# Side-chain substitutions in a minibinder against a Hymenobacter DUF306 protein

The target, a DUF306 domain-containing protein from Hymenobacter: MALLGSCKKEESSSSIQRTRWMLVQVEDFPVTLSSYSPTFSSYIQFNTDSKTEGLAPCNSFGGTYVLGTGTQLRITQQASTRTTCAAQNIEDRYLNALPRTTRYEISGRELRLFDAATPTPILVFSAAD

The starting minibinder, 69 residues long: QLSKWKREVARLMDEYYETGDEKLLKKIRKIARKHGDEETQELFFEQLEELRKAYKEKLASEYFNKNNQ

A model of the two together, with the target as the first chain:
């Protein structure tokens, strides 16, 4: 029973929690500018108090999340500020994808989020240093 | 999975941010028009608009720091 808590290895995968996950892809569209300025530094972080915090191209946002069995993930009750900017369509796709998420995969420094419908990730992030 | 042409556009955007070379913006638009549907083109063009703003902010910051001695 308790052995599941010690699973494979703490080294085999990064924890989804406490890491700042920098947005690098929305569906099949790259978001390559996120590393150059606060305006392009979109991210999400899954805090240990079951809260999310993040930055999208135009707005900040936050809410809650629930980890289920294995890699199951629900991202819920996200609220954002209401500023518009040129990247509104990218932001809308990003923020709308969050509540569609049902599971995640971590491989190295990459986090991939998936919905129930497709085998390809709907969001891809890279761990910040 | 990102297509090859989208990865090339992303690489050119990174190069623009480092160099400010306006010829790269023309190249990016040409590639996006050739390969992307209308929606995909719009997404790249709005990202280009934000990229130009970020570059202008970078230049302004560098000017301010240089003249604040």

The site is mostly loops and short helices, drawn chiefly from target Asp28 to Phe40 and Ala86 to Arg93. Binder helix 1 lies along target Asp28, Pro30 and Tyr36. Helix 3 spans both stretches, covering the target's nonpolar Phe29, Leu33, Phe40, Ala86 and Ala87 and reaching its polar Asn89 and Arg93.

All structures and binding effects here are computed, and none has been measured. Each trial modifies the parent, the best design up to that point.

## Trial 1: Ala10→Val and Ser61→Arg

Binder Ala10, in helix 1, touches target Pro30, while Ser61, in helix 3, has no lasting partner. Together the substitutions are expected to enhance affinity, and both carry forward. Val10 reaches target Thr32 as well as Pro30, and binder Leu51 now meets target Tyr36. Arg61 makes no persistent contact, so valine's added nonpolar surface is the likelier cause, though the trial cannot separate them.

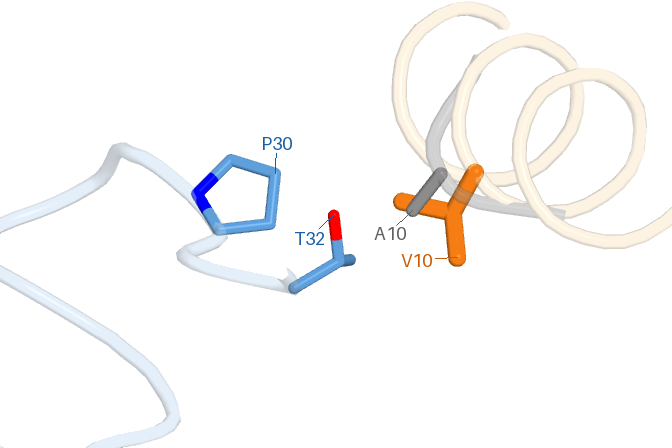
Ala10→Val, with the old side chain gray, the new one orange, and target Pro30 and Thr32 blue. The close-ups each come from a single predicted structure, whose polar contacts are dashed; only those that persist from model to model count as bonds in the text.

## Trial 2: Met13→Phe

Met13, in helix 1, only grazes target Thr32 and Tyr36. With phenylalanine, predicted affinity is lower. The ring settles against Tyr36, but binder Asp14 loses its packing there, suggesting that the added bulk displaces an existing contact.

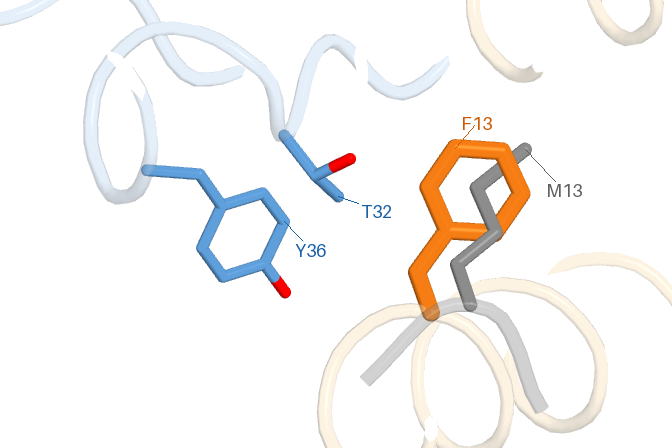
Met13→Phe beside target Thr32 and Tyr36.

## Trial 3: Glu46→Asp

Glu46, in helix 3, lies against target Ala86, Ala87 and Asn89, hydrogen bonding to the Asn89 side chain and the backbone of Asn89 and Ile90. Aspartate scores about level with the parent, which stays. The shorter acid loses those bonds and merely brushes Ala86 and Asn89. Perhaps the bonds do little more than repay the cost of taking a carboxylate out of water.

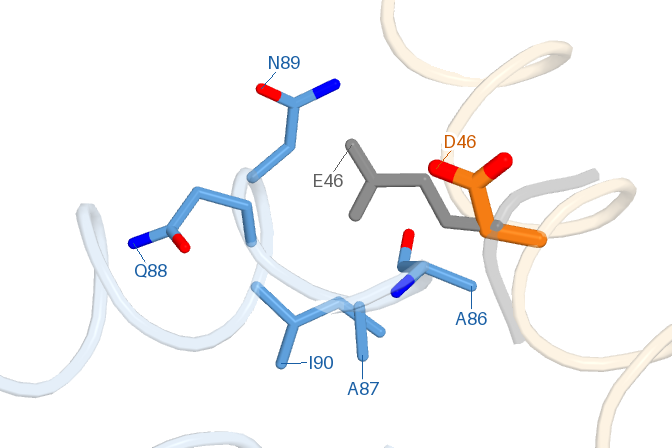
Glu46→Asp against target Ala86 through Ile90.

## Trial 4: Glu46→Trp

The same hydrogen-bonded glutamate now gives way to a large aromatic residue. This variant is predicted to bind more weakly. Tryptophan spreads over target Leu33, Phe40, Ala86, Ala87 and Ile90, but binder Gln47 and Asp14 both lose packing. Since aspartate sheds the hydrogen bonds without penalty, disturbed neighbours are the more plausible explanation.

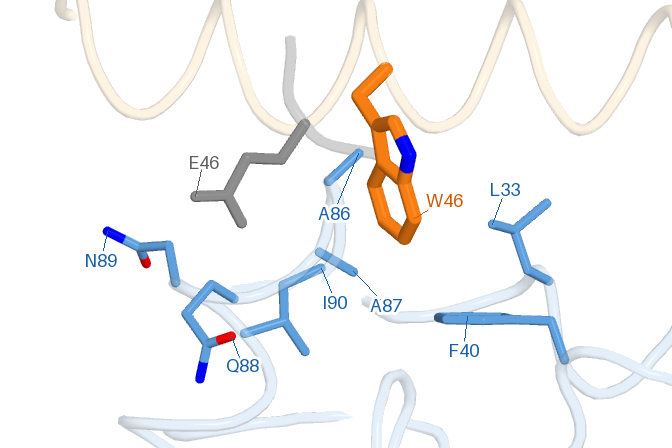
Glu46→Trp with target Leu33, Phe40 and Ala86 through Ile90.

## Trial 5: Glu39→Tyr

Binder Glu39, in helix 3, rests against target Arg93 and forms a salt bridge with it. Tyrosine scores far below the parent. The variant cannot be placed reliably, so its contacts are unknown, but losing the charge that complements Arg93 is a reasonable suspect.

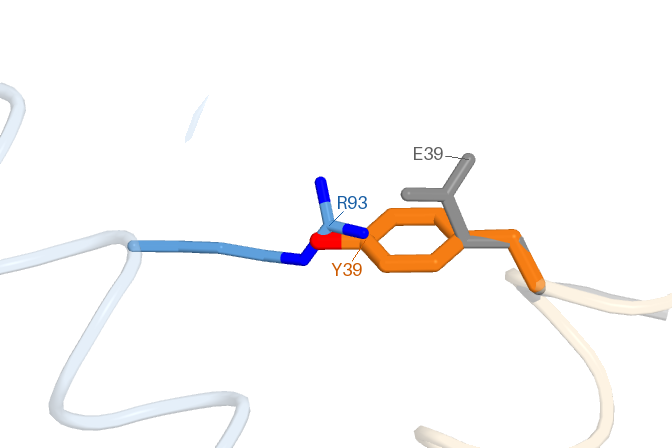
Glu39→Tyr near target Arg93, with the variant laid onto the parent's pose.

## Trial 6: Phe44→Tyr

Phe44, in helix 3, sits on target Phe29 and Pro30. Adding a hydroxyl is expected to reduce affinity sharply. No trustworthy pose emerges, though a polar group could be costly in this nonpolar contact if it lacks room or a hydrogen-bond partner.

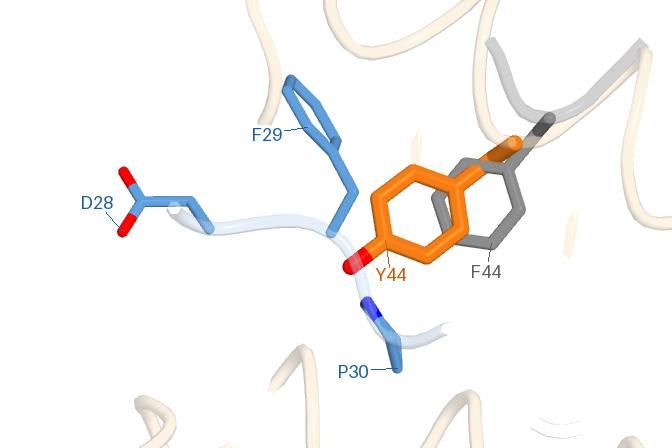
Phe44→Tyr beside target Asp28, Phe29 and Pro30.

## Trial 7: Leu43→Ile

Leu43, in helix 3, bridges both stretches of the target, touching Phe29, Asn89, Ile90 and Arg93. The modelled interaction gets weaker with isoleucine, and its geometry is uncertain. Because the two residues match in size, the likely issue is shape: isoleucine branches closer to the backbone.

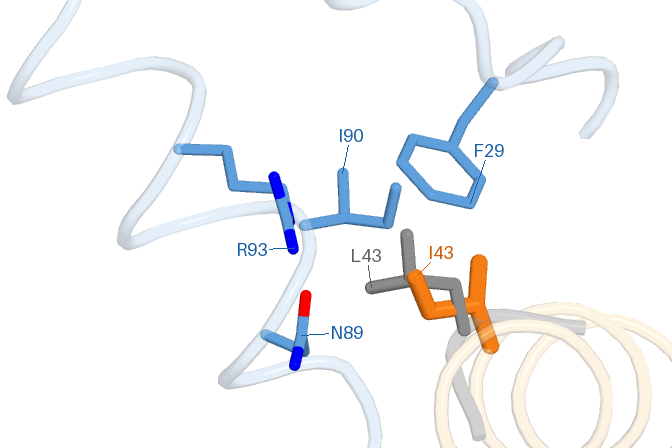
Leu43→Ile among target Phe29, Asn89, Ile90 and Arg93.

## Trial 8: Phe44→Ile and Arg61→Tyr

Binder Phe44 covers target Phe29 and Pro30, whereas Arg61 has no regular partner. The double variant scores below the parent and has no dependable pose. Removing the flat ring seems the likelier cause, but the substitution at 61 cannot be excluded.

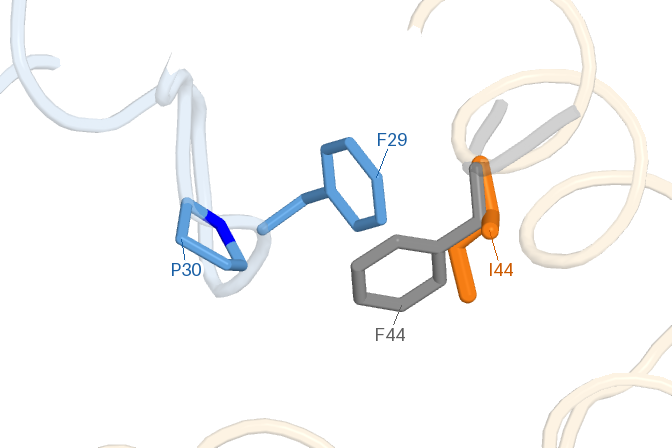
Phe44→Ile beside target Phe29 and Pro30.

## Trial 9: Glu50→Met

In the parent, Glu50 of helix 3 touches target Leu33 and Ala87. Methionine is predicted to bind much more tightly, and this design becomes the parent. Met50 keeps both contacts and adds target Phe40 and Ala86. A flexible, uncharged chain probably fills this hydrophobic patch without the cost of burying an unpaired acid.

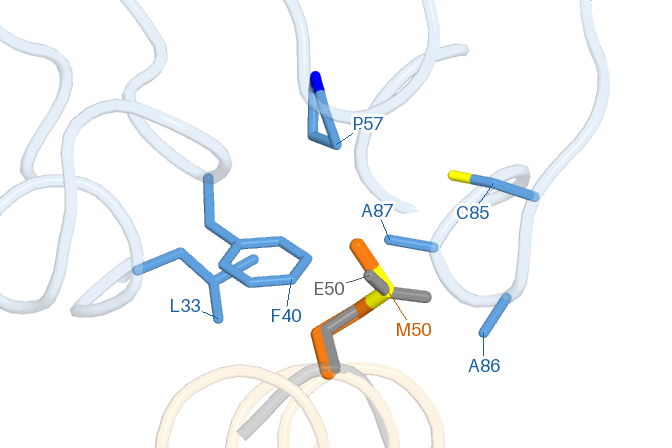
Glu50→Met among target Leu33, Phe40, Pro57 and Cys85 through Ala87.

## Trial 10: Leu43→Ile

Isoleucine is tried again, now alongside Met50, with Leu43 still touching target Phe29, Asn89, Ile90 and Arg93. Predicted affinity is much lower. Ile43 misses Ile90, binder Phe44 and Gln47 come off Phe29, and binder Glu42 loses its hydrogen bond to Asn89. New contacts elsewhere do not compensate. Moving the branch point appears to unsettle the surrounding helix face.

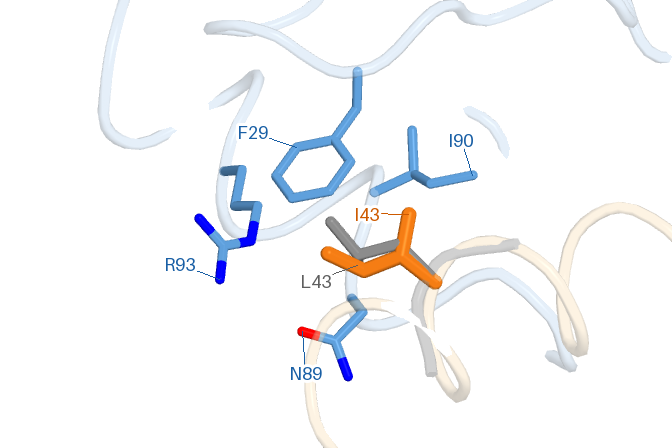
Leu43→Ile with target Phe29, Asn89, Ile90 and Arg93.

## Trial 11: Met13→Glu

Met13, only lightly in touch with target Thr32 and Tyr36, becomes an acid. The modelled interaction gets stronger, and Glu13 joins Val10, Met50 and Arg61 in the parent. It forms a hydrogen bond to Thr32. Taken with the phenylalanine result, this suggests that a polar partner for the threonine is worth more here than hydrophobic bulk.

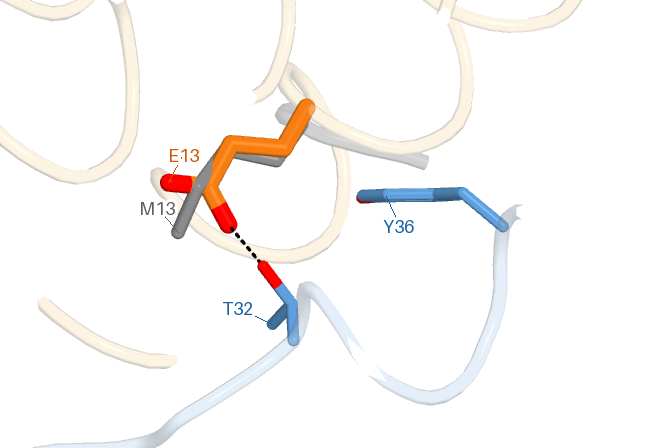
Met13→Glu beside target Thr32 and Tyr36.

## Trial 12: Gln47→Val

Gln47, in helix 3, lies against target Phe29 and Leu33 and hydrogen bonds to the backbone of Pro30 and Thr32 and to the Thr32 side chain. Valine is expected to reduce affinity greatly. It retains only the Phe29 contact, and binder Met50 and Glu57 also lose packing. Glutamine's reach and amide probably hold the helix in register with the target's backbone.

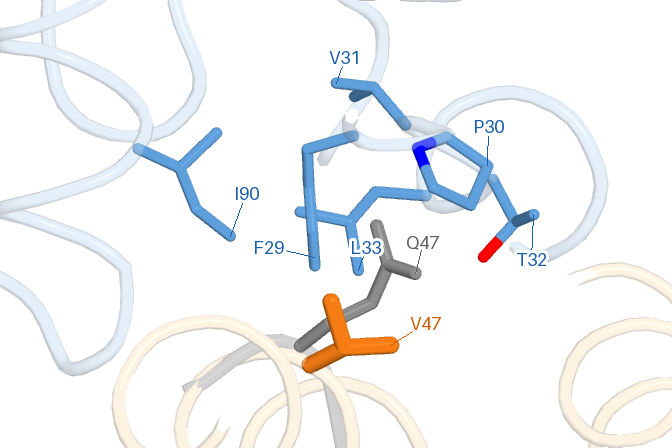
Gln47→Val with target Phe29 through Leu33 and Ile90.

## Trial 13: Lys53→Ile

Lys53, in helix 3, leans on target Phe40. Predicted affinity is essentially unchanged with isoleucine, so lysine stays. Ile53 touches the same ring, and either residue's hydrocarbon portion seems sufficient.

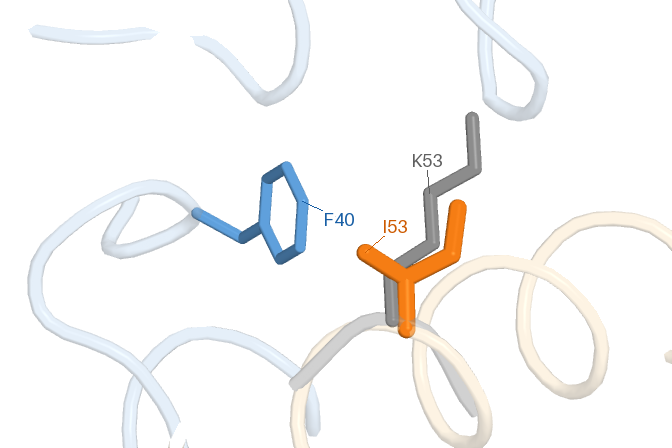
Lys53→Ile beside target Phe40.

## Trial 14: Asp14→His

Asp14, in helix 1, hydrogen bonds to target Tyr36. Histidine scores about the same and is not adopted. It bonds to the Tyr36 backbone instead, apparently an even exchange of polar contacts.

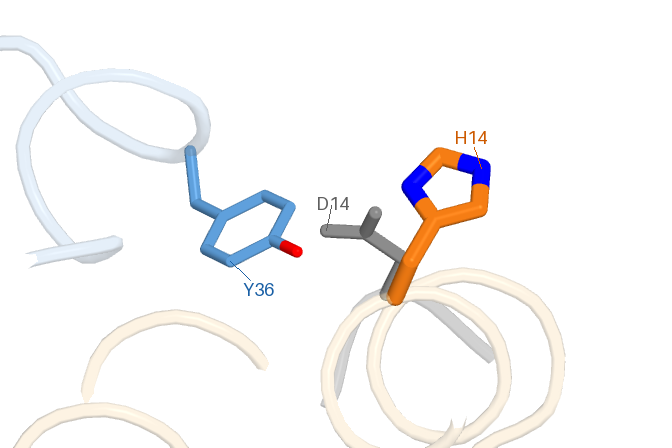
Asp14→His beside target Tyr36.

## Trial 15: Leu51→Ala

Leu51, in helix 3, rests on target Tyr36. Trimming it to alanine leaves the modelled interaction about as strong, and the parent stands. Ala51 just skims target Leu33, binder Gln47 gains contact with target Val31, and binder Glu57 loses its bond to target Ser37. The leucine's contact looks dispensable.

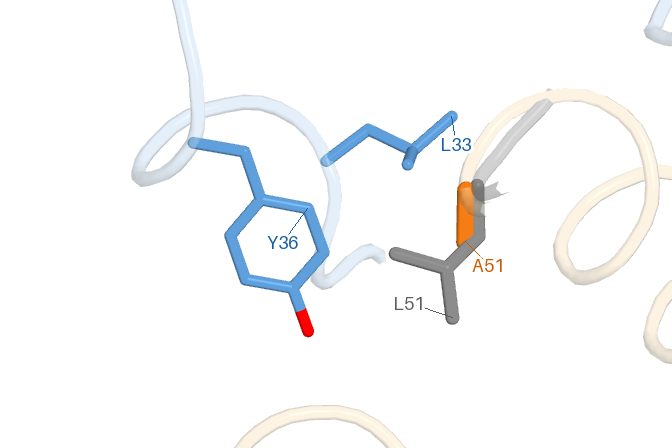
Leu51→Ala with target Leu33 and Tyr36.

## Trial 16: Asp14→His and Glu46→Asp

Binder Asp14 bonds to target Tyr36, and Glu46 to target Asn89 and Ile90. Replacing both is expected to have little effect on affinity, and neither substitution is kept. His14 lies against Tyr36 and bonds to its backbone and side chain, while Asp46 contacts only target Ala86. Each was also neutral alone, which argues for two tolerant positions more than for a gain cancelling a loss.

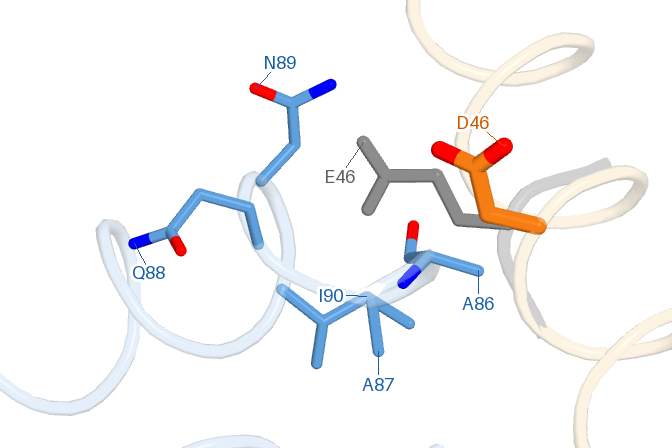
Glu46→Asp beside target Ala86 through Ile90.

## Trial 17: Glu57→Arg

Binder Glu57, late in helix 3, hydrogen bonds to target Ser37 and Thr39 and lies against Thr39 and Phe40. The arginine variant is predicted to bind far more weakly, and its placement is unresolved. A carboxylate can accept hydrogen bonds from those hydroxyls, a role that the longer, positive arginine presumably cannot fill.

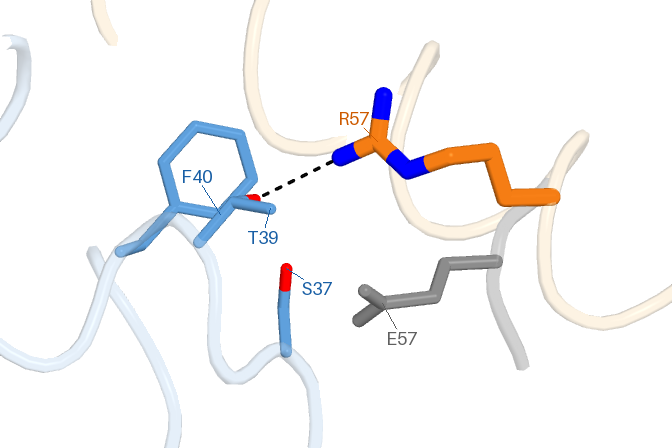
Glu57→Arg near target Ser37, Thr39 and Phe40.

## Trial 18: Glu42→Gln

Glu42, in helix 3, hydrogen bonds to target Asn89. The amide scores on a par with the acid, which is retained. Gln42 makes only glancing contact with Asn89, so that bond probably contributes little.

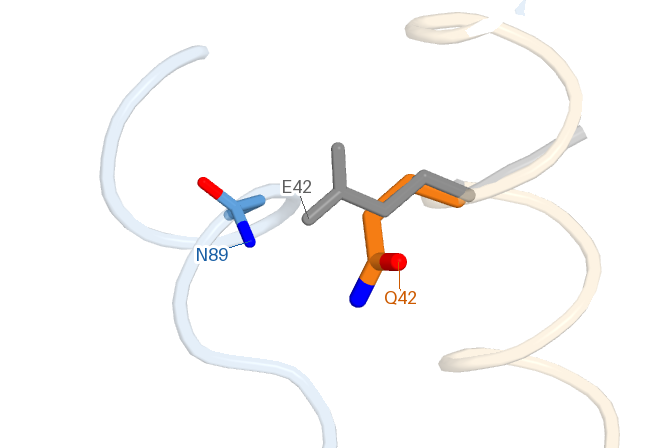
Glu42→Gln beside target Asn89.

## Trial 19: Glu57→His

Histidine now replaces the glutamate that meets target Ser37, Thr39 and Phe40. Predicted affinity is far lower, with no reliable geometry to explain it. Both replacements at 57 remove the acid, suggesting that its charge or fit matters. The Ser37 bond alone is an unlikely explanation, since trial 15 loses it without penalty.

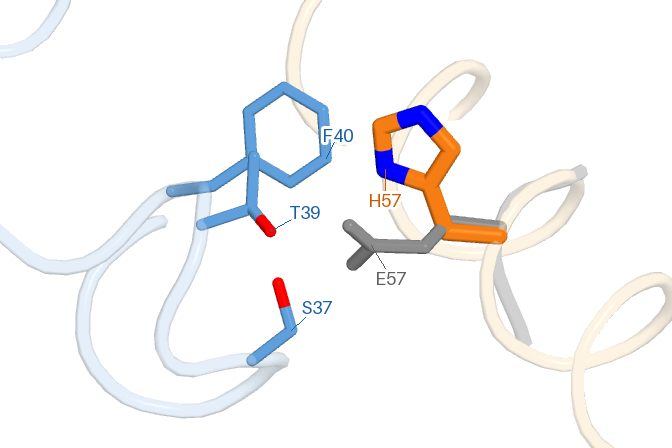
Glu57→His near target Ser37, Thr39 and Phe40, with the variant laid onto the parent's pose.

## The final design and what the target wants

The best design is the parent made in trial 11, carrying Ala10→Val, Met13→Glu, Glu50→Met and Ser61→Arg. It scores far above the start, and its interface is confidently predicted.

Final sequence: QLSKWKREVVRLEDEYYETGDEKLLKKIRKIARKHGDEETQELFFEQLEMLRKAYKEKLAREYFNKNNQ

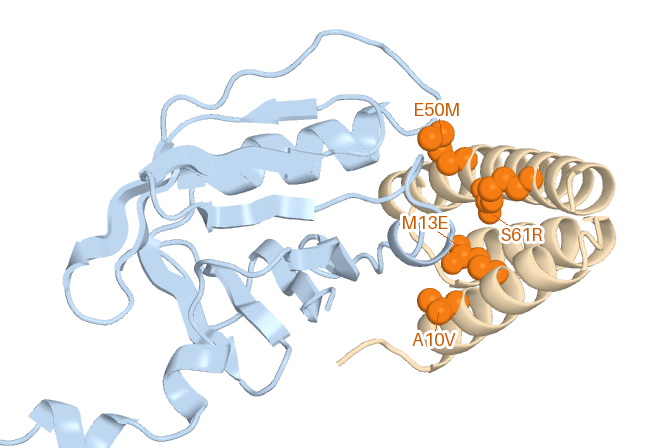
The final complex, with the target pale blue, the binder pale orange and the side chains that differ from the start as orange spheres.

The predictions favor an interface carried by binder helix 3. Its nonpolar core is leucine at 43 against target Phe29 and Ile90, phenylalanine at 44 over Phe29 and Pro30, and methionine at 50 in the patch formed by Leu33, Phe40 and Cys85 through Ala87. Glutamine at 47 bonds to the target backbone, and glutamates flank the core, at 39 facing target Arg93 and at 57 facing target Ser37 and Thr39. On helix 1, they favor glutamate at 13 for target Thr32 and probably valine at 10, which was tested only together with Arg61.

Binder positions 14, 42, 51 and 53 tolerate the substitutions tried, and 46 accepts a shorter acid. The predictions argue against aromatic bulk at 13 or 46, branching near the backbone at 43, a ring hydroxyl at 44, a short nonpolar residue at 47, an acid at 50, and giving up the acids at 39 and 57.